# Designing a minibinder against a Bradyrhizobium sensor histidine kinase

The surface covered by this binder is mostly helical, with an exposed hydrophobic patch flanked by acidic and polar side chains. It belongs to a sensor histidine kinase from Bradyrhizobium, and the sequence shown may be just one domain.

Target: MSDDVGTVALDQYLVELCREITAASSSADQAWTIAVDADPLVIRTDLAVPLGLIVNELVTNAIQHSQPSSRGGRVQIALKTAPDRFSISVSDEGNGTPLHADTQPSGIGARMIDAFARQIDATITNGRSSAGYSVRVTVPRCADRALRT

Starting binder: MSEIEKYIDPEMRRALKLLLRRPGMPPFFKLVKEYLIERFGEEGFIVSSENPSEEELIRVLAIFAKEFPIFAEVVEELVEEEEEKEEEQ

Predicted starting complex, target first:
Amino acid sequence: MSDDVGTVALDQYLVELCREITAASSSADQAWTIAVDADPLVIRTDLAVPLGLIVNELVTNAIQHSQPSSRGGRVQIALKTAPDRFSISVSDEGNGTPLHADTQPSGIGARMIDAFARQIDATITNGRSSAGYSVRVTVPRCADRALRT
Amino acid sequence: MSEIEKYIDPEMRRALKLLLRRPGMPPFFKLVKEYLIERFGEEGFIVSSENPSEEELIRVLAIFAKEFPIFAEVVEELVEEEEEKEEEQ
Repeated sequence: MSDDVGTVALDQYLVELCREITAASSSADQAWTIAVDADPLVIRTDLAVPLGLIVNELVTNAIQHSQPSSRGGRVQIALKTAPDRFSISVSDEGNGTPLHADTQPSGIGARMIDAFARQIDATITNGRSSAGYSVRVTVPRCADRALRT
Repeated sequence: MSEIEKYIDPEMRRALKLLLRRPGMPPFFKLVKEYLIERFGEEGFIVSSENPSEEELIRVLAIFAKEFPIFAEVVEELVEEEEEKEEEQ
């Protein structure tokens, strides 16, 4: 990988992403709240670009899974770091939405997420519970190792 | 005529417009812009600074697709998926 690729503060990117999606997804009849709890983390831009697409799709999916609240809903994004990996989780908190609704990622969004996850060696796991639906993207730190100064 | 303008045929343009409609695209465009500037320099930059037009955004995404073949494949699949939906309606 070339050493002239820039870097991105991923925690700040997630805050900006949430602001934009909240504005795009809210209306007079629906208010969306997206909360971000992110550890500070700087990564290469060429890692951040595919990851940004993955996260964008995950947040959009979480919003769809939180419907149909008459007032909108709540989504949480968490960025956690560890010595050998970092992870981004996206979850909805549910507004009484039935747990057993058949909502499976399919079509173009699922293929895009899978393709980009393989490109950056990310592992994607998901879970469904009575509290809601969540997806976690785990990225090994070796994918980012060339950017450490 | 630049190579990127030849790459943006009508089907590619439509697919990129579909991507522009997705929520959260503005911060993603900033990431792509930063990537392209780091790779090609500021003088090679193709987007005006603050309020890029739809056409400028399409050019940015097209350049990115040439640099990331997996993204190009996704864009092509969007066109096929939309054409199938339109025909079924």

All structures here are computer models, and every effect on binding is predicted from them rather than measured.

The binder has 89 residues. Its second helix lies across the target's Tyr13, Glu20 and Val49, while its fourth reaches the target's Met112 and Phe116. Each design mutates the incumbent, the best binder so far, and is compared with it. Residues belong to the binder unless assigned to the target.

1. With asparagine in place of Arg22, the modelled interface is about as good as before. Arginine reaches from the loop before helix 2 to form a salt bridge with target Glu57. The shorter, neutral asparagine hydrogen-bonds to target Asn56 instead, while the backbones of Pro23 and Gly24 lose their bonds to that residue. The salt bridge appears dispensable, but the starting design remains the incumbent.

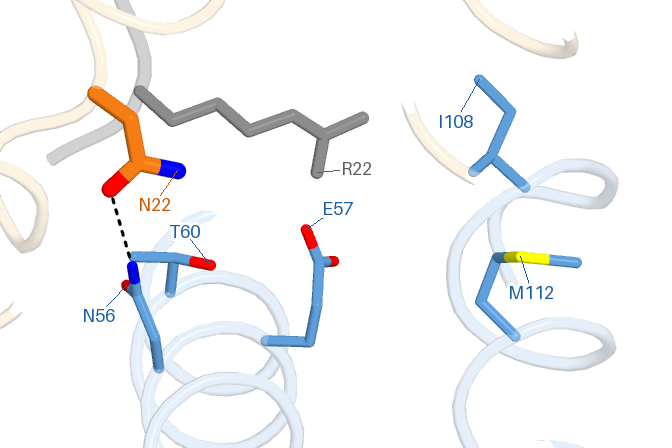
Asparagine in place of Arg22 near target Asn56 and Glu57, with the old side chain gray, the new one orange and target residues blue. Here and below, any dashes link polar atoms that lie close in one sampled model; a bond that most other predictions lack is treated as absent in the text.

2. This design has phenylalanine in place of Pro23, lysine in place of Phe64 and methionine in place of Leu78. It is expected to be a much weaker binder and is dropped. In the incumbent, the loop proline touches target Ile21 and Asn56, Phe64 on helix 3 meets target Val49, and Leu78 on helix 4 grazes target Ile108. The variant cannot be placed reliably, so its contacts are unknown. Loosening the loop or putting a charge against valine could each be costly.

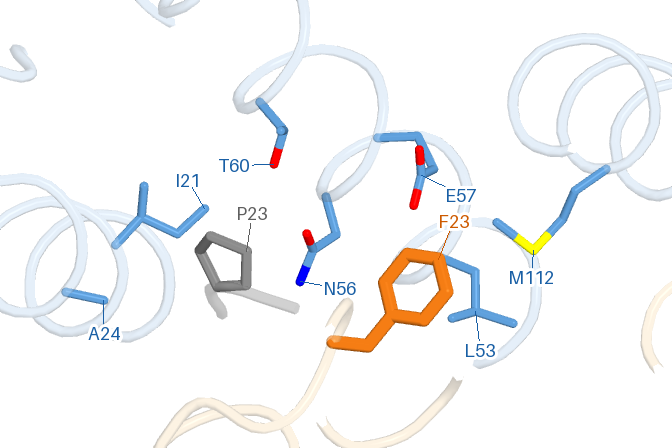
Phenylalanine in place of Pro23 near target Ile21 and Asn56, with the variant laid onto the earlier pose.

3. With glutamine in place of Pro27, phenylalanine in place of Glu34 and tyrosine in place of Val74, the modelled interface improves. On helix 2, Gln27 keeps proline's packing against target Tyr13, Glu16, Leu17 and Glu20, and adds backbone and side-chain hydrogen bonds to that glutamate, Glu20, which proline cannot donate. Phe34 touches target Ser2, whereas its predecessor made little contact. On helix 4, valine lay against target Ile108 and Met112; tyrosine keeps the methionine contact and extends a hydroxyl to target Glu57. Pairing donors with acids plausibly helps, though no mutation is isolated. All three pass into the new incumbent.

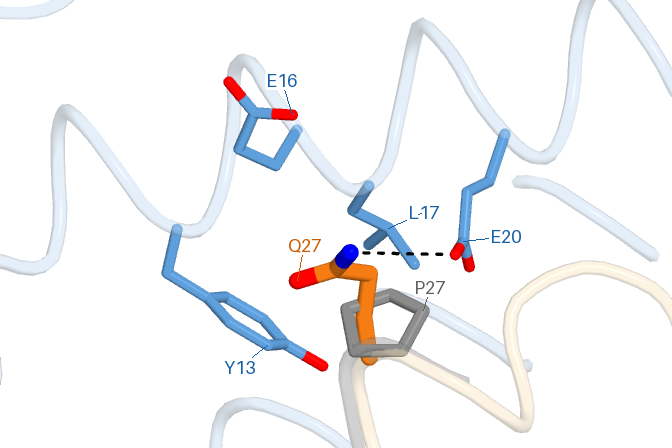
Glutamine in place of Pro27, with target Tyr13, Glu16, Leu17 and Glu20.

4. Arginine in place of Glu73 leaves predicted binding essentially unchanged. Either side chain on helix 4 only brushes target Met112, which probably explains why reversing the charge matters so little. The incumbent stays.

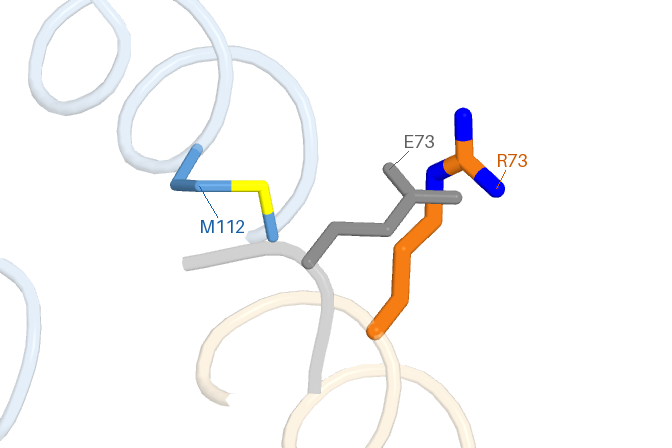
Arginine in place of Glu73, beside target Met112.

5. Next come valine in place of Ile70 and leucine in place of Glu77, and the modelled interface holds level. Both sit on helix 4. The smaller valine still covers target Ala115 and Phe116 but no longer reaches target Met112. Leucine rests on target Ile108 as glutamate did, so extra hydrophobicity brings no evident benefit. Neither is kept.

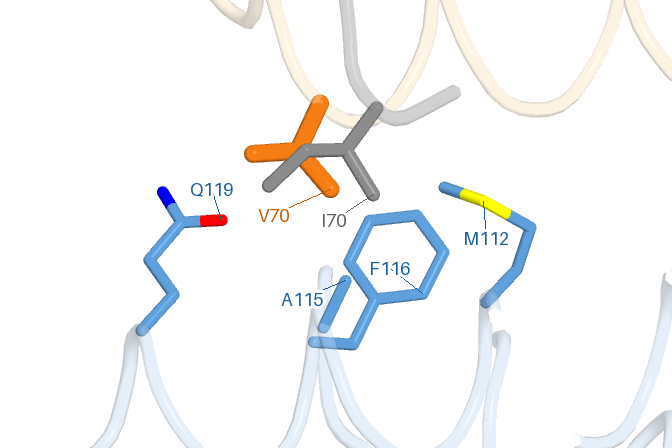
Valine in place of Ile70, with target Met112, Ala115 and Phe116.

6. A design with arginine in place of Pro26 and proline in place of Leu31 is expected to bind about as well as the incumbent. Early in helix 2, Pro26 lies against target Glu20, which the arginine hardly reaches. Pro31 retains leucine's contacts with target Tyr13, Ala48 and Val49 but loses target Val8. Proline usually strains a helix, so this tolerance is surprising, and the mutations may offset each other. The incumbent stands.

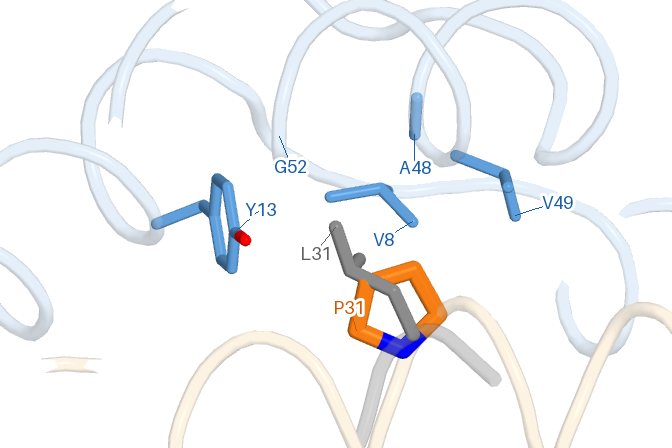
Proline in place of Leu31, with target Val8, Tyr13, Ala48 and Val49.

7. Glutamate in place of Gln27, proline in place of Ile46 and glycine in place of Ala62 together make no real difference to the modelled interface. Glu27 gives up the hydrogen bonds to target Glu20 and sits near the like charge of target Glu16. New links, from the Gly24 backbone to target Glu20 and from Glu77 to target Arg111, may compensate. Positions 46, in a loop, and 62, on helix 3, make no lasting target contact. Nothing is carried forward.

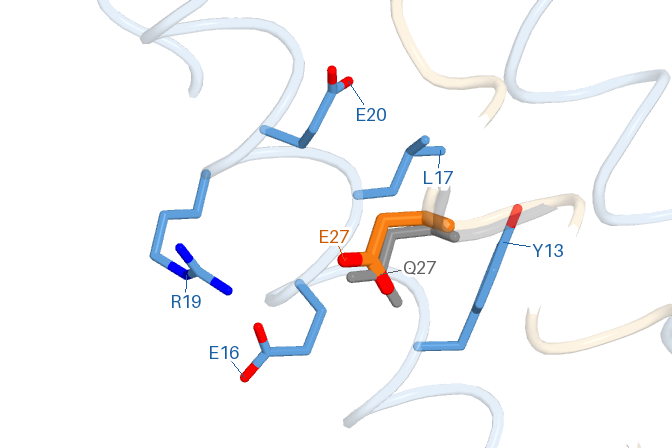
Glutamate in place of Gln27, near target Glu16 and Glu20.

8. With histidine in place of Phe28 and alanine in place of Glu38, the modelled interface deteriorates. On helix 2, Phe28 covers target Val49 and Leu53. Histidine keeps these contacts and adds hydrogen bonds to target Tyr13 and the target's Val49 backbone, but a polar ring may be costly to bury here. Ala38 touches target Val5, where glutamate only skimmed the surface. The ring is the likelier cause, although it is not tested alone. The incumbent is retained.

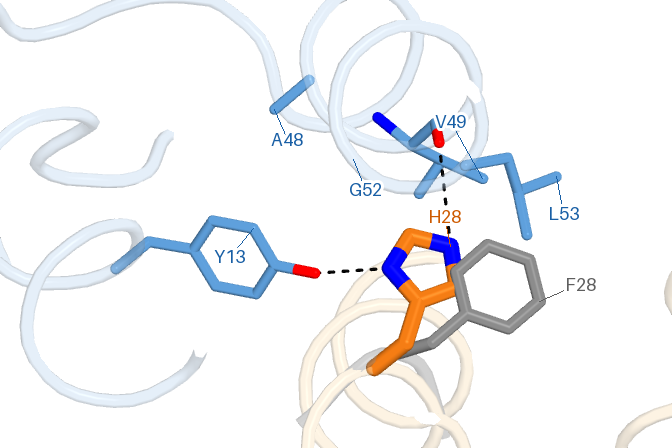
Histidine in place of Phe28, with target Tyr13, Val49 and Leu53.

9. Combining arginine in place of Pro26 with methionine in place of Tyr35 gives what is expected to be a stronger binder. Where proline simply lay against target Glu20, the Arg26 backbone now hydrogen-bonds to it, as does that of Gly24. An acid is well suited to the free backbone NH groups at a helix's start. Further along helix 2, flexible methionine packs against target Thr45 and Val49, where tyrosine met target Asp46 and Val49. Arg26 gave no net gain in design 6, with a different partner, so the credit cannot be divided. Both mutations join the incumbent.

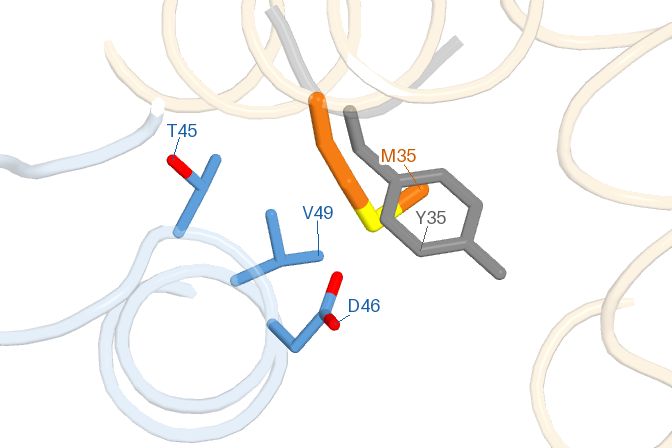
Methionine in place of Tyr35, with target Thr45, Asp46 and Val49.

10. Threonine in place of Phe34 has no appreciable effect on predicted binding. In the incumbent, this helix 2 ring touches target Gly6 and Thr45. Threonine keeps only the latter contact, and Glu38 gains a hydrogen bond to the same target residue. A large aromatic seems unnecessary here, though Phe34 stays.

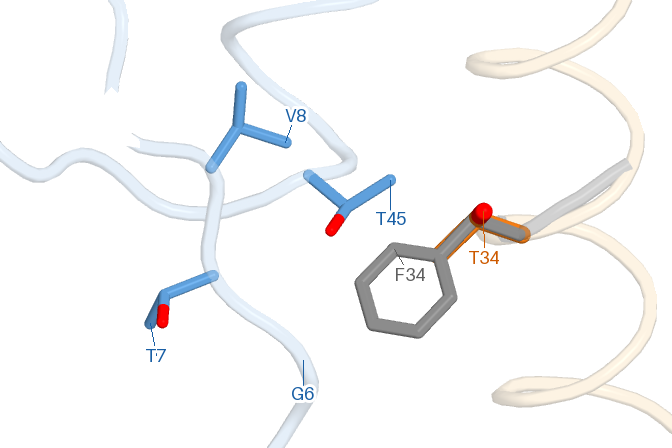
Threonine in place of Phe34, with target Gly6 and Thr45.

11. This design carries methionine in place of Gln27, leucine in place of Phe64 and leucine in place of Tyr74. The modelled interface deteriorates sharply. Met27 preserves the packing and the backbone bond to target Glu20, but its side chain cannot replace glutamine's hydrogen bond. Leu64 scarcely reaches target Val49. Leu74 loses tyrosine's contacts with target Leu53, Glu57 and Ile108, lying against target Arg111, Met112 and Phe116 instead. Since design 7 tolerated losing glutamine's bonds, the missing aromatic rings are the stronger suspects. The mutations are discarded.

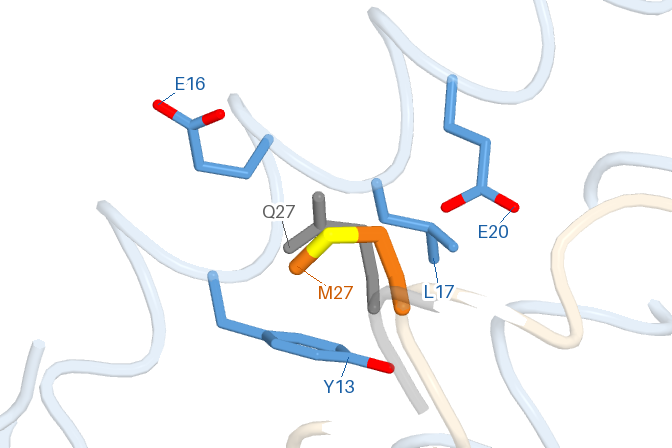
Methionine in place of Gln27, with target Tyr13, Glu16, Leu17 and Glu20.

12. With aspartate in place of Phe68, the modelled interface improves. The phenylalanine, in the loop before helix 4, only grazes target Gln119. Aspartate settles against target Phe116, and Ile70 regains contact with target Ala115. These contacts do not readily explain the gain; a small polar residue may simply suit the loop better than a poorly buried ring. This single mutation makes the new incumbent.

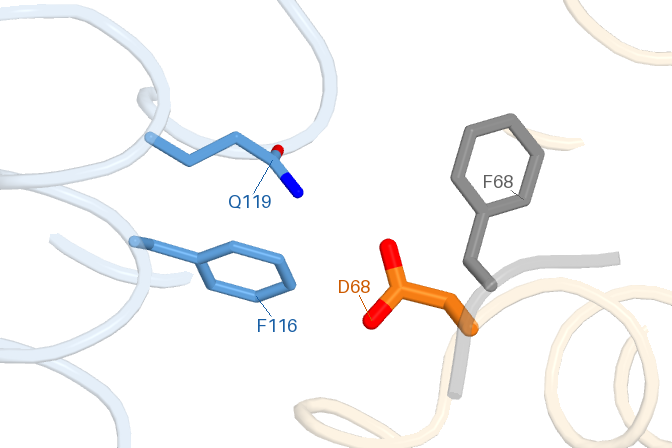
Aspartate in place of Phe68, with target Phe116 and Gln119.

13. Methionine in place of Leu31, leucine in place of Asp68 and glutamine in place of Glu81 yield a design expected to be a far weaker binder. Met31 meets the same target residues as leucine, and Gln81 on helix 4 still rests on target Ile108. Leu68 leaves target Phe116 and just brushes target Gln119, much as phenylalanine did. That fits a preference for aspartate over hydrophobic residues here, but the contacts hardly account for so large a loss. The incumbent is unchanged.

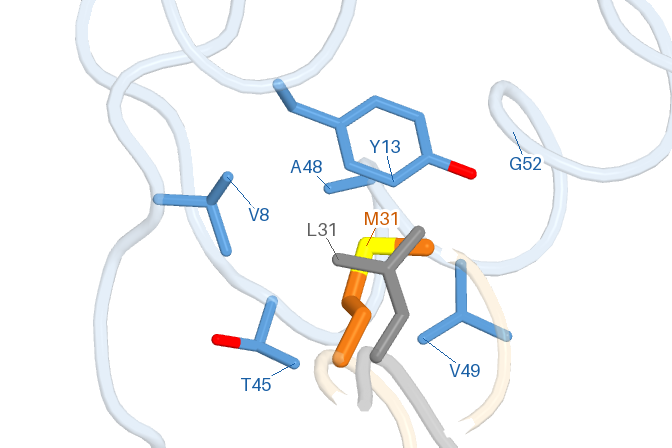
Methionine in place of Leu31, with target Val8, Tyr13, Ala48 and Val49.

14. The modelled interface is much the same with glycine in place of Ala15 and serine in place of Glu38. Position 15, on helix 1, has no steady contact with the target. Ser38 keeps glutamate's contact with target Val5 but loses target Gly6. Tolerance of a small residue here supports suspecting His28 in design 8. Neither mutation is adopted.

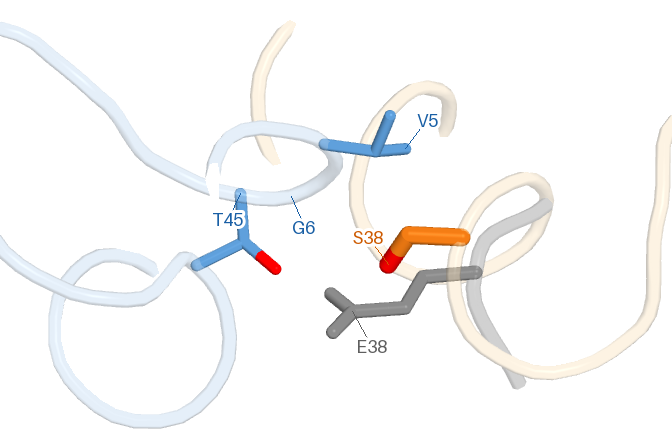
Serine in place of Glu38, with target Val5 and Gly6.

15. With valine in place of Ile70, arginine in place of Glu76 and arginine in place of Lys85, predicted binding stays level. Val70 keeps target Ala115 and Phe116 but falls short of target Gln119, which now hydrogen-bonds to Asp68. The aspartate loses its contact with target Phe116, suggesting that this contact is not essential. Positions 76 and 85 on helix 4 engage the target neither before nor after. The incumbent stays.

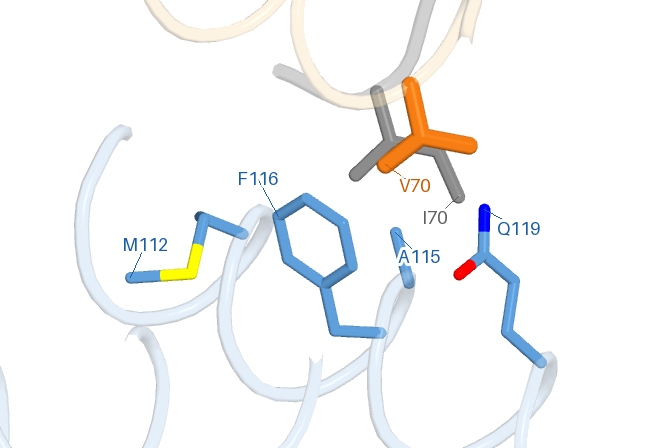
Valine in place of Ile70, with target Ala115, Phe116 and Gln119.

16. Valine in place of Ile63, valine in place of Ile70 and arginine in place of Glu73 give a design expected to match the incumbent. Positions 63, on helix 3, and 73 make no sustained target contact, and Val70 again covers target Ala115 and Phe116. Tyr74 loses its hydrogen bond to target Glu57 without evident cost, so its ring may matter more than its hydroxyl. None of these mutations is kept.

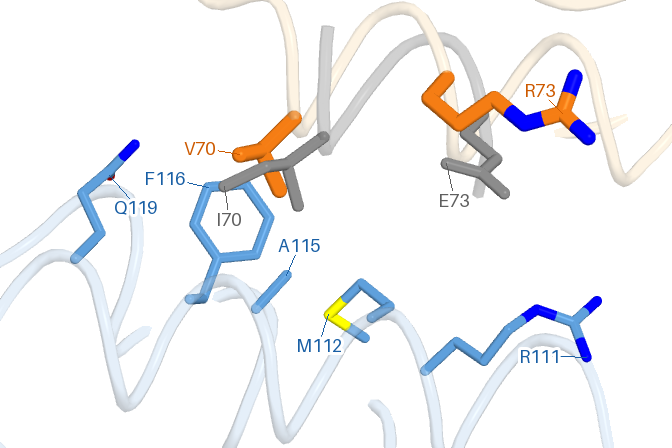
Valine in place of Ile70 and arginine in place of Glu73, near target Met112, Ala115 and Phe116.

17. With lysine in place of Met25 and tyrosine in place of Phe28, the modelled interface deteriorates greatly. At the start of helix 2, lysine keeps methionine's packing on target Asn56, adds a hydrogen bond to it and forms a salt bridge with target Glu57. Tyr28 still covers target Val49 and Leu53 and now meets target Gly52. These added contacts do not explain the loss. Burying a hydroxyl or a charge may cost more than they return, and either mutation could be responsible. Both are dropped.

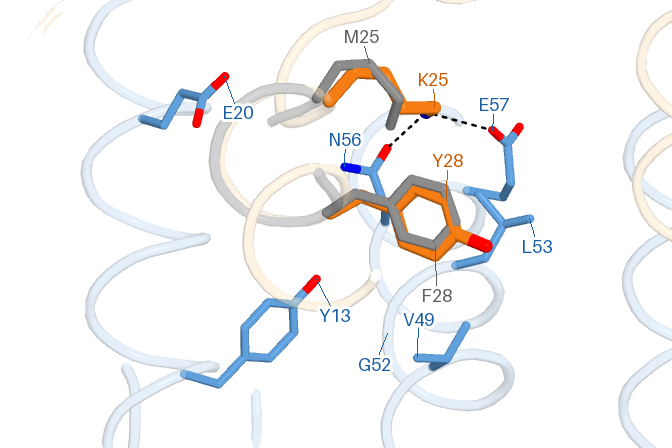
Tyrosine in place of Phe28 and lysine in place of Met25, with target Val49, Gly52, Leu53, Asn56 and Glu57.

The best binder overall is design 12, which carries Arg26, Gln27, Phe34, Met35, Asp68 and Tyr74. It is expected to be a much stronger binder than the starting design, and its interface is modelled with confidence.

Final binder: MSEIEKYIDPEMRRALKLLLRRPGMRQFFKLVKFMLIERFGEEGFIVSSENPSEEELIRVLAIFAKEDPIFAEYVEELVEEEEEKEEEQ

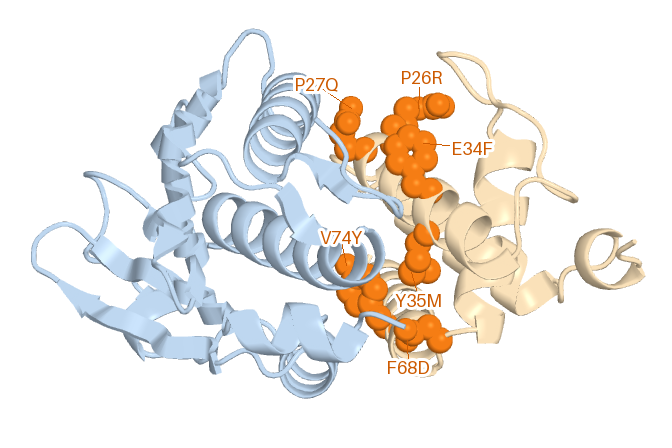
The final complex, with the target pale blue, the binder pale orange and side chains that differ from the start as orange spheres.

The predictions favor hydrophobic cover over target Val49 and Leu53, supplied by Phe28, Leu31, Met35, Phe64 and Phe71. They also favor hydrogen-bond donors, including backbone groups, from Gly24, Arg26 and Gln27 toward target Glu20. On the other flank, they favor an aromatic at position 74 spanning target Leu53, Ile108 and Met112, isoleucine or valine at 70 against target Ala115 and Phe116, and aspartate at 68, the only gain traced to a single mutation.

The changes to avoid are polar rings at position 28, replacement of the aromatics at 64 and 74, and a bulky hydrophobic residue at 68, although most of this evidence comes from combined mutations. Positions 22, 34, 38 and 73 appear permissive. Across these models, extra hydrogen bonds and salt bridges do not by themselves predict stronger binding.